The target is a ComEA family DNA-binding protein from a Methylococcaceae bacterium: MIKYFIFLLFFSITLHAEPININTSNATEVANALNGIGLKKANAIIDFREKNGPFSSLNELTRVKGIGQKTLNKNQHNINFANP

The starting binder is an antibody Fv: VH: EVQLQESGPSLVKPSQTLSLTCSVTGDTETDLLSSWIRKFPGNKLEYMGYIRYDGITYYHPSLKSRISITRDTSKNQYYLQLNSVTTEDTATYYCARGMPYYWGQGTSVTVSS VL: DIVLTQSPATLSVTPGDSVSLSCRASQSSSNNHHWYQQKSHESPRLLIKYANQLASGIPSRFSGSGSGTDFTLSINSVETEDFGMYFCQQKNYWLVTFGGGTKLEIK

Predicted structure:
Amino acid sequence: MIKYFIFLLFFSITLHAEPININTSNATEVANALNGIGLKKANAIIDFREKNGPFSSLNELTRVKGIGQKTLNKNQHNINFANP
Amino acid sequence: EVQLQESGPSLVKPSQTLSLTCSVTGDTETDLLSSWIRKFPGNKLEYMGYIRYDGITYYHPSLKSRISITRDTSKNQYYLQLNSVTTEDTATYYCARGMPYYWGQGTSVTVSS
Amino acid sequence: DIVLTQSPATLSVTPGDSVSLSCRASQSSSNNHHWYQQKSHESPRLLIKYANQLASGIPSRFSGSGSGTDFTLSINSVETEDFGMYFCQQKNYWLVTFGGGTKLEIK
């Protein structure tokens, strides 16, 4: 009984999406992964990154039009910007 | 309208340092990447590197030991320094900004003794 | 390193022809793939961004397609002003590579 419960917990954990790398993902991947960020905002993130270079900090995302601190707070645990 | 203009020597001797300046005038998109790109004889383009608005740089791996990109925001200028040049560094050098969207006219640099 | 292979190296056409230029990447770019035109004695200019988006001020006869590793630039009804070099570019976050170019020349 408890053995199957632990197995289901591990299975559930392994099915969770990895944090998205904001510097390598495309707009569709960003929009699918982040709450409150649709394709229009995801395209704005990509455009900022391509014009200004890869993001150097999580807070830099608030420089993208339409992305404020509330949106960042909702998603900060799902965002990775580290260099691979 | 944004204008970029390269300036510097057209002839540099082997083992010396190539130094170029990009002067930016016009529109005020201050956050755009400031990059250097060169075109070799034979029409091959190489993206040499960039400097971000916050000063963070990226350099092409093949140039990393010899290249430096710097800026002076008070003069609206940014610079290329390429150390220890050889004849293989003979190219037309472009400064560029954005993806790039804006390109300078290019300056021809010959490395020859 | 990413290698971009453009083909053909040279394409000879008559004005009015429709043509396609190929760019194959050694690694996927998540559509961070762009196309530039360079006419003789001019600086490059951006034509297509993000594989299929027309850059500002570029005529609608230009279009881009493809994803993953295979990308195509198409020109419907080539005009005399279109002759010159065409370069693809791929950005894989900080790694930026240009292809070897395709020369579009008059037949």

Binder residues carry the prefix HC (heavy chain) or LC (light chain), and unprefixed residues belong to the target. Numbering runs sequentially along each chain, without an antibody scheme. Every structure and every effect on binding described here comes from computation, not experiment.

The site includes a helical stretch bearing I46, E50, K51 and N52, the loop from G53 to S56, and the helical residues E60 and R63. At the start, HC L33 forms a backbone hydrogen bond with K51, while HC R52 and HC D31 make salt bridges with E60 and R63, respectively. LC Y50 and LC K91 meet E50, and the aromatic residues of CDR-L3 reach T24 and the target's C-terminus. Each mutant is built from the template, meaning the best design so far, and compared with it.

The binder with HC Y50R is predicted to underperform the template by a wide margin. The tyrosine, in CDR-H2, only grazes P54, yet with arginine there is no reliably modelled complex. A long, charged side chain may fit poorly beside the proline, but there are no new contacts to confirm this.

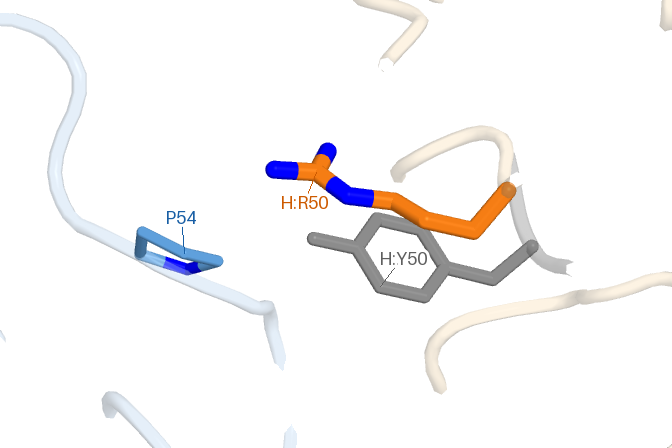
HC Y50R beside target P54, with the old side chain in gray, the new one in orange and the target in blue. In every panel, a dashed line is a polar contact in that particular model; the text follows the consensus of the predictions, so the two can differ.

For HC R52K, the takeaway is that predicted binding improves. The CDR-H2 arginine hydrogen-bonds to S56 and to the backbone of N52, G53 and P54. Lysine keeps the P54 bond and the E60 salt bridge but gives up the rest, and HC Y53 loses its bond to R63. The smaller charged group may sit more comfortably against the loop, though the contacts alone do not explain the gain. This mutant becomes the template.

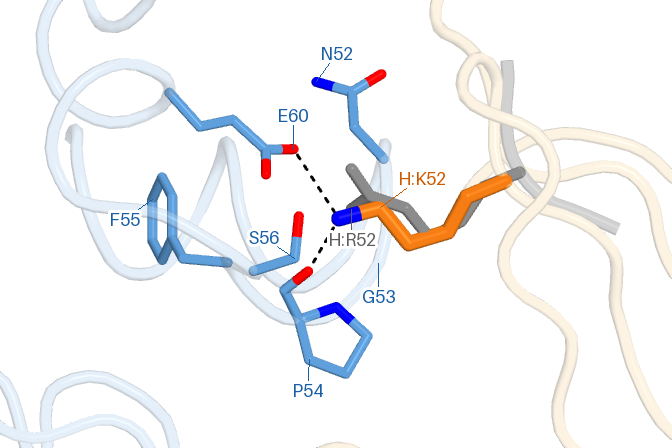
HC R52K with target residues N52 to S56 and E60.

With HC L33Y/M99W and LC S29V/K91T introduced, computed affinity falls sharply. The binder shifts, HC Y33 lacks the backbone bond to K51, and LC T91 loses the salt bridge to E50, although HC W99 gains a backbone bond with that glutamate. LC position 29 has no lasting contact either way. The lost polar contacts may matter, but no single replacement can be blamed.

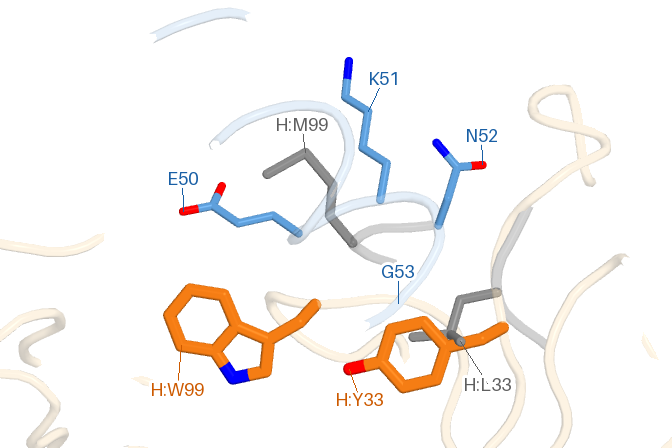
HC L33Y/M99W with target E50, K51, N52 and G53.

In the model, binding after HC P100L moves downward. Neither side chain at this CDR-H3 position stays in contact with the target. Elsewhere, LC Y50 stops packing against E50 and LC W94 meets R49, which suggests that removing the rigid proline acts indirectly, through the shape of the loop.

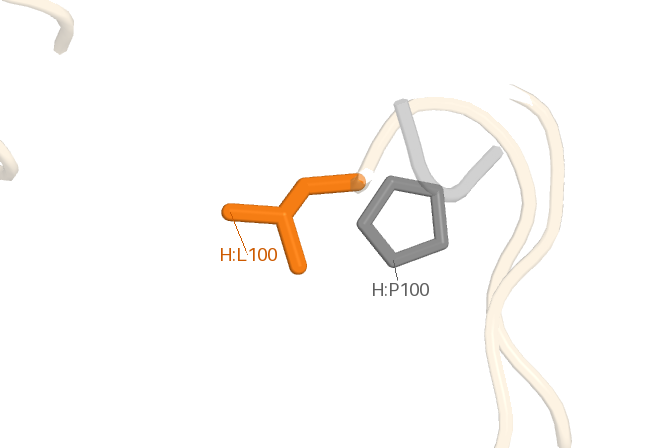
HC P100L, with no target residue near enough to draw.

Judged against the template, the HC L33F mutant has a looser predicted hold. In CDR-H1, phenylalanine preserves leucine's backbone bond to K51 and its packing against N52 and G53, and also leans on K51. However, LC N32 and LC K91 lose hydrogen bonds to E50, and LC S30 leaves N26. The larger ring seems to be accommodated at the light chain's expense.

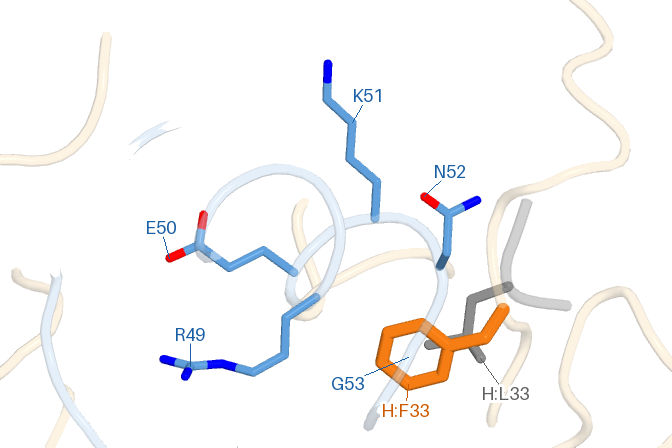
HC L33F with target residues R49 to G53.

For HC L32F, the computed verdict is worse binding. This neighbouring CDR-H1 position trades a backbone hydrogen bond to N52 for packing against K51. HC Y53 and HC Y101 gain contacts, but the same light-chain contacts with E50 and N26 disappear. Here too, added bulk appears to unsettle the other side of the interface.

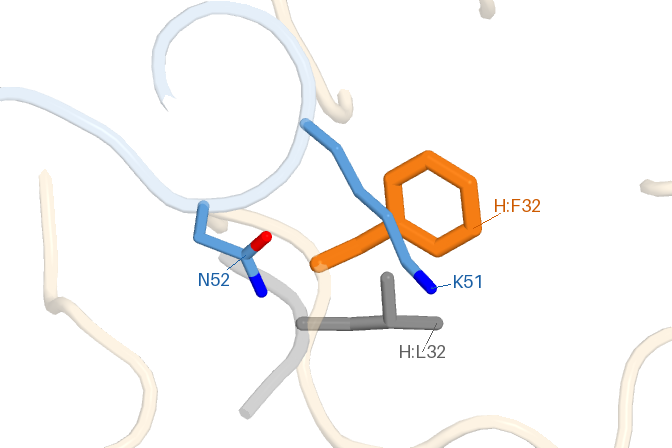
HC L32F with target K51 and N52.

The binder with LC W94L is predicted to outbind the template. The CDR-L3 tryptophan rests against A82 and N83, whereas leucine only brushes P54. LC S30 gains a hydrogen bond to target E29, and LC K91 loses its bond to the E50 backbone. A smaller hydrophobic residue may let the light chain settle more favorably. The replacement joins HC R52K in the template.

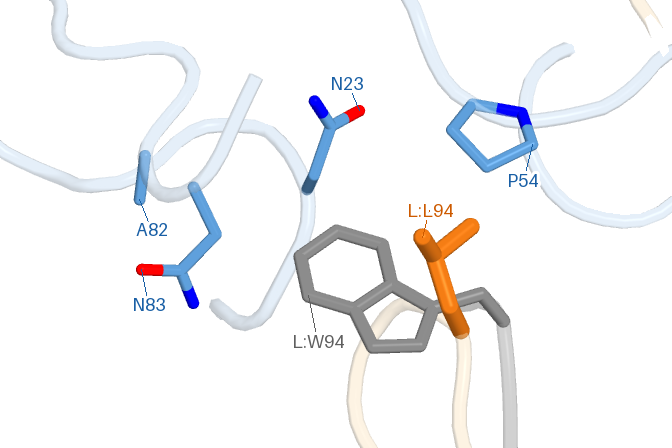
LC W94L with target N23, P54, A82 and N83.

The upshot of LC Y93Q is that modelled binding deteriorates. The tyrosine in CDR-L3 lies across N23, T24, P54 and N83, while glutamine reaches only P84, and the bond from LC S30 to target E29 is lost. In this pose, a flexible amide is apparently a poor substitute for the broad ring.

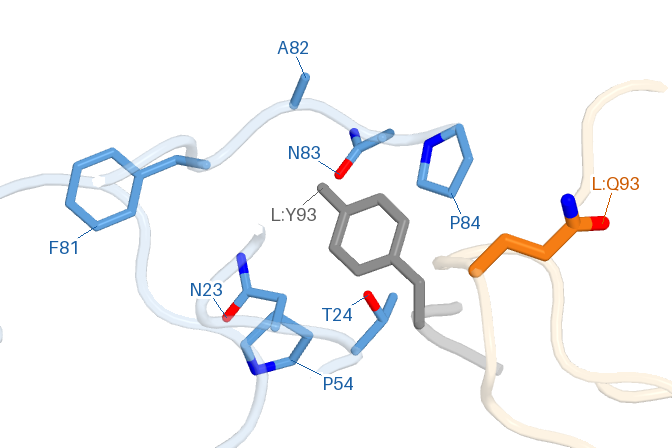
LC Y93Q with target residues including N23, T24, P54, N83 and P84.

With HC L33F introduced into the updated template, expected affinity falls steeply. The ring packs against N52, G53 and P54, but this time the binder shifts, losing both the backbone bond to K51 and the salt bridge from LC K91 to E50. Those losses may explain why the same replacement costs more in this background.

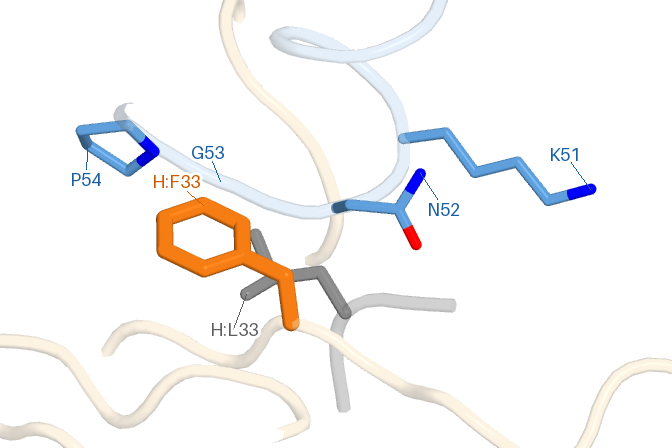
HC L33F with target K51, N52, G53 and P54.

According to the model, binding after HC P100L moves downward on this template too. Like the proline, the leucine finds no stable partner on the target. HC M99 comes away from E50 and HC Y53 from E60, and new packing by HC Y101 and LC L94 evidently does not compensate.

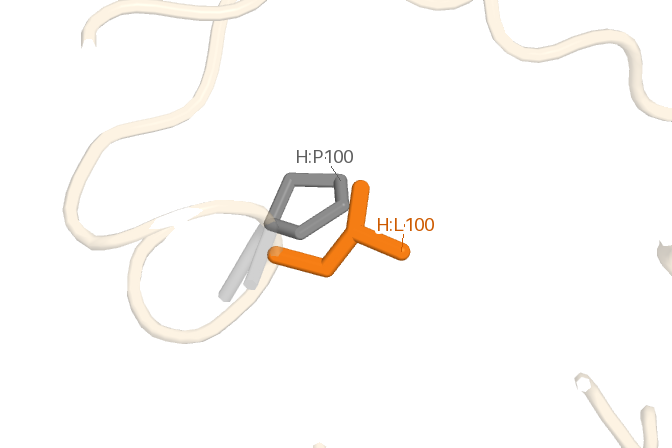
HC P100L, with no target residue within drawing range.

Compared with the template, the mutant carrying HC L33G/M99I/P100L and LC N31D has a far looser computed hold. Glycine gives up leucine's packing and the backbone bond to K51. HC I99 exchanges packing against E50 for a backbone bond, HC L100 stays clear of the target, and LC D31 merely skims N26. Stripping HC position 33 of its side chain is a plausible cause, though it is not tested alone.

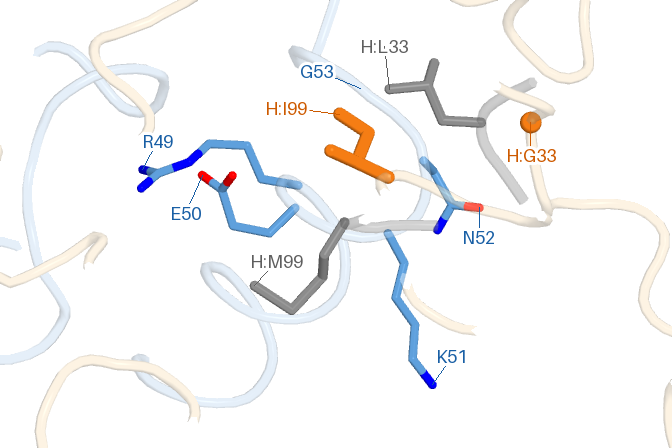
HC L33G/M99I with target residues R49 to G53.

For HC M99R with LC S29N/S30A/Y50F, the prediction is much worse binding. Arginine makes only glancing contacts where methionine packs against E50, and LC N29 loses a faint touch on T24. The other replacements each remove a hydroxyl: LC A30 cannot bond to target E29, and LC F50 still covers I46 and E50 but cannot bond to D47. Lost packing and lost hydrogen bonds may both contribute.

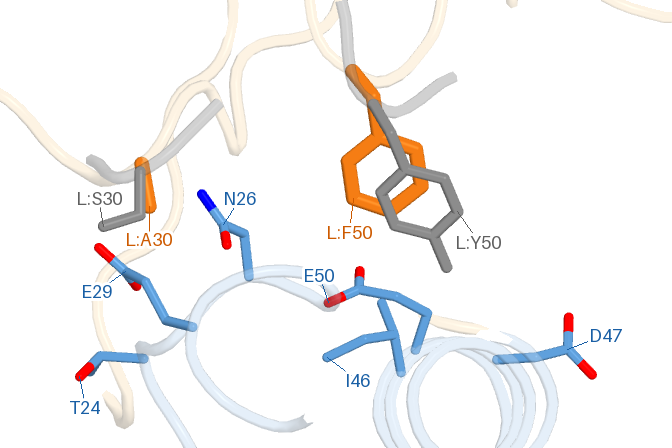
LC S30A/Y50F with target T24, N26, E29, I46, D47 and E50.

The binder with LC A55L roughly matches the template in predicted binding. This CDR-L2 position has no persistent target contact with either side chain, which probably explains its tolerance. HC M99 gains contact with K51 while LC S30 loses its bond to target E29. The replacement is not kept.

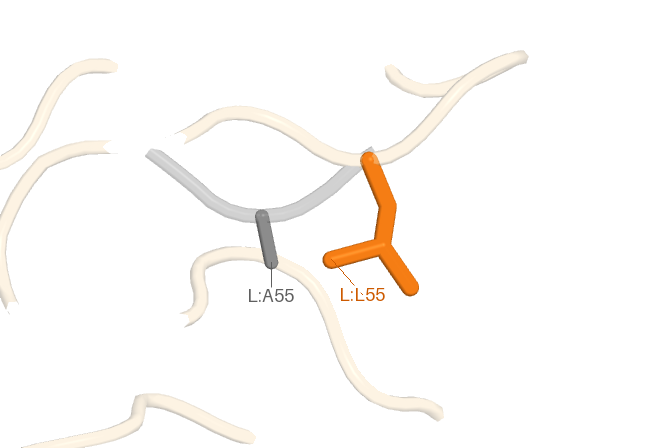
LC A55L, with no target residue close enough to show.

The result for LC Y50N is that computed binding deteriorates. The CDR-L2 tyrosine covers I46 and E50 and hydrogen-bonds to D47. Asparagine hardly reaches this helix, and a hydrogen bond to E50 passes from LC N32 to LC H34. Polarity without the ring's length and surface seems insufficient here.

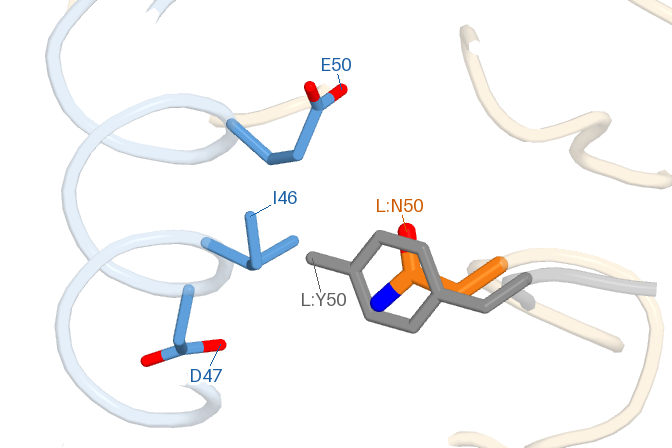
LC Y50N with target I46, D47 and E50.

With LC N92G introduced, predicted affinity falls. The CDR-L3 asparagine has only a marginal contact with T24 to lose, but LC Y93 also leaves N83, LC Y50 leaves I46, and LC S30 releases target E29. Glycine may make the loop too flexible to position the residues around it.

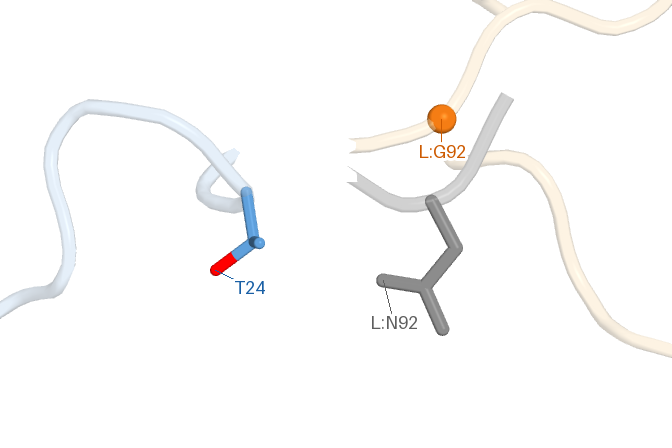
LC N92G with target T24.

In the model, binding after HC L32I and LC K49Y/Y50M/Y93F moves far downward. HC I32 still packs against K51, and LC framework position 49 remains at the fringe of D47. LC M50 keeps the packing against I46 and E50 but lacks the D47 hydrogen bond, and LC F93 loses T24. The missing tyrosine hydroxyls may contribute, although such modest changes do not fully explain so large a drop.

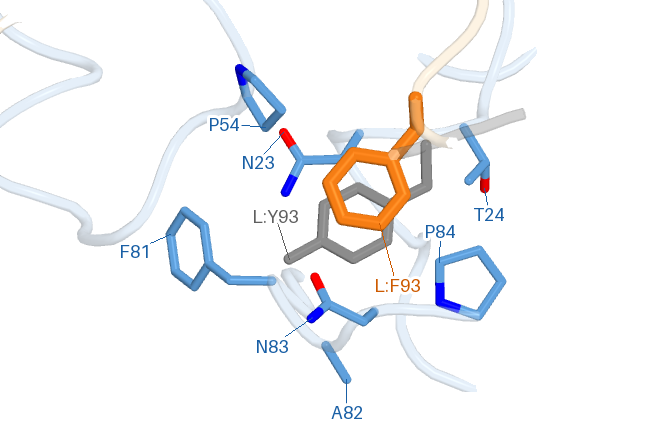
LC Y93F with target residues including N23, T24, P54 and N83.

Judged against the template, the mutant with HC P100L and LC K91T/Y93Q/V96W has a firmer predicted hold, and it becomes the template. The binder moves into a different pose, in which two previously idle positions reach the target: LC W96 packs against P54 and HC L100 against E50. HC E29 also gains a salt bridge with K51. In exchange, LC T91 gives up the salt bridge to E50, and LC Q93 retains only a light touch on N83.

HC P100L and LC Y93Q each weaken predicted binding alone, so their effects probably change, or are outweighed, in this combination. Aromatic rings pack well against proline, and LC W96 may take over at P54 from the departed tyrosine. No mutant isolates it, however, so the credit belongs to the group.

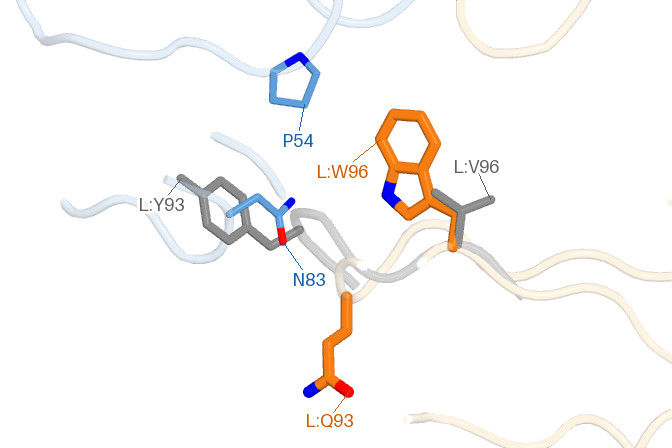
LC Y93Q/V96W with target P54 and N83, the old binder laid onto the new pose.

The best design overall carries HC R52K/P100L and LC K91T/Y93Q/W94L/V96W. Its interface is confidently modelled, and it is predicted to bind far better than the starting Fv.

Its sequence is: VH: EVQLQESGPSLVKPSQTLSLTCSVTGDTETDLLSSWIRKFPGNKLEYMGYIKYDGITYYHPSLKSRISITRDTSKNQYYLQLNSVTTEDTATYYCARGMLYYWGQGTSVTVSS VL: DIVLTQSPATLSVTPGDSVSLSCRASQSSSNNHHWYQQKSHESPRLLIKYANQLASGIPSRFSGSGSGTDFTLSINSVETEDFGMYFCQQTNQLLWTFGGGTKLEIK

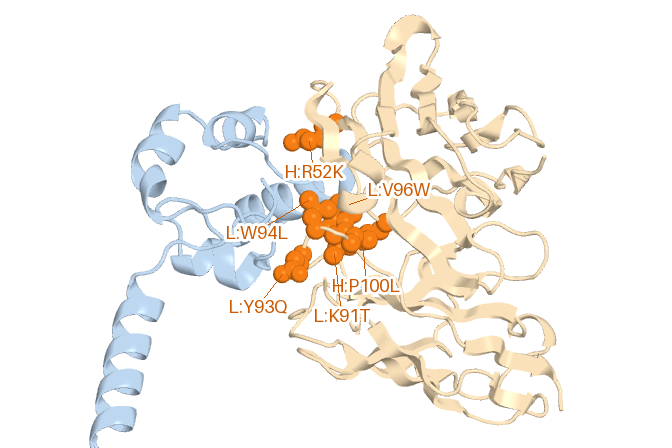
The whole final complex, with the target in pale blue, the binder in pale orange and the side chains that differ from the start as orange spheres.

Against this target, the predictions favor a binder that surrounds E50 and K51 and follows the loop through P54. Leucine is preferred at HC 32 and HC 33, the latter bonding to the K51 backbone, with the acidic HC E29 pairing with that lysine's charge. In the final pose, E50 receives packing from HC M99 and HC L100, hydrogen bonds from the tyrosines HC Y101 and LC Y50, and a salt bridge from LC K49.

At P54, the favored design presents the aromatic rings of HC Y50 and LC W96, while leucine is preferred to tryptophan at LC 94, near N83. E60 and R63 are met by opposite charges, from HC K52 (preferred to arginine) and HC D31 respectively, with HC Y53 hydrogen-bonding to both.

The predictions disfavor phenylalanine at HC 32 or HC 33, arginine at HC 50 and glycine at LC 92, and every mutant that replaces LC Y50 fares worse. HC L100 and LC Q93 are best avoided as single replacements, since they appear in a favored design only together with LC T91 and LC W96.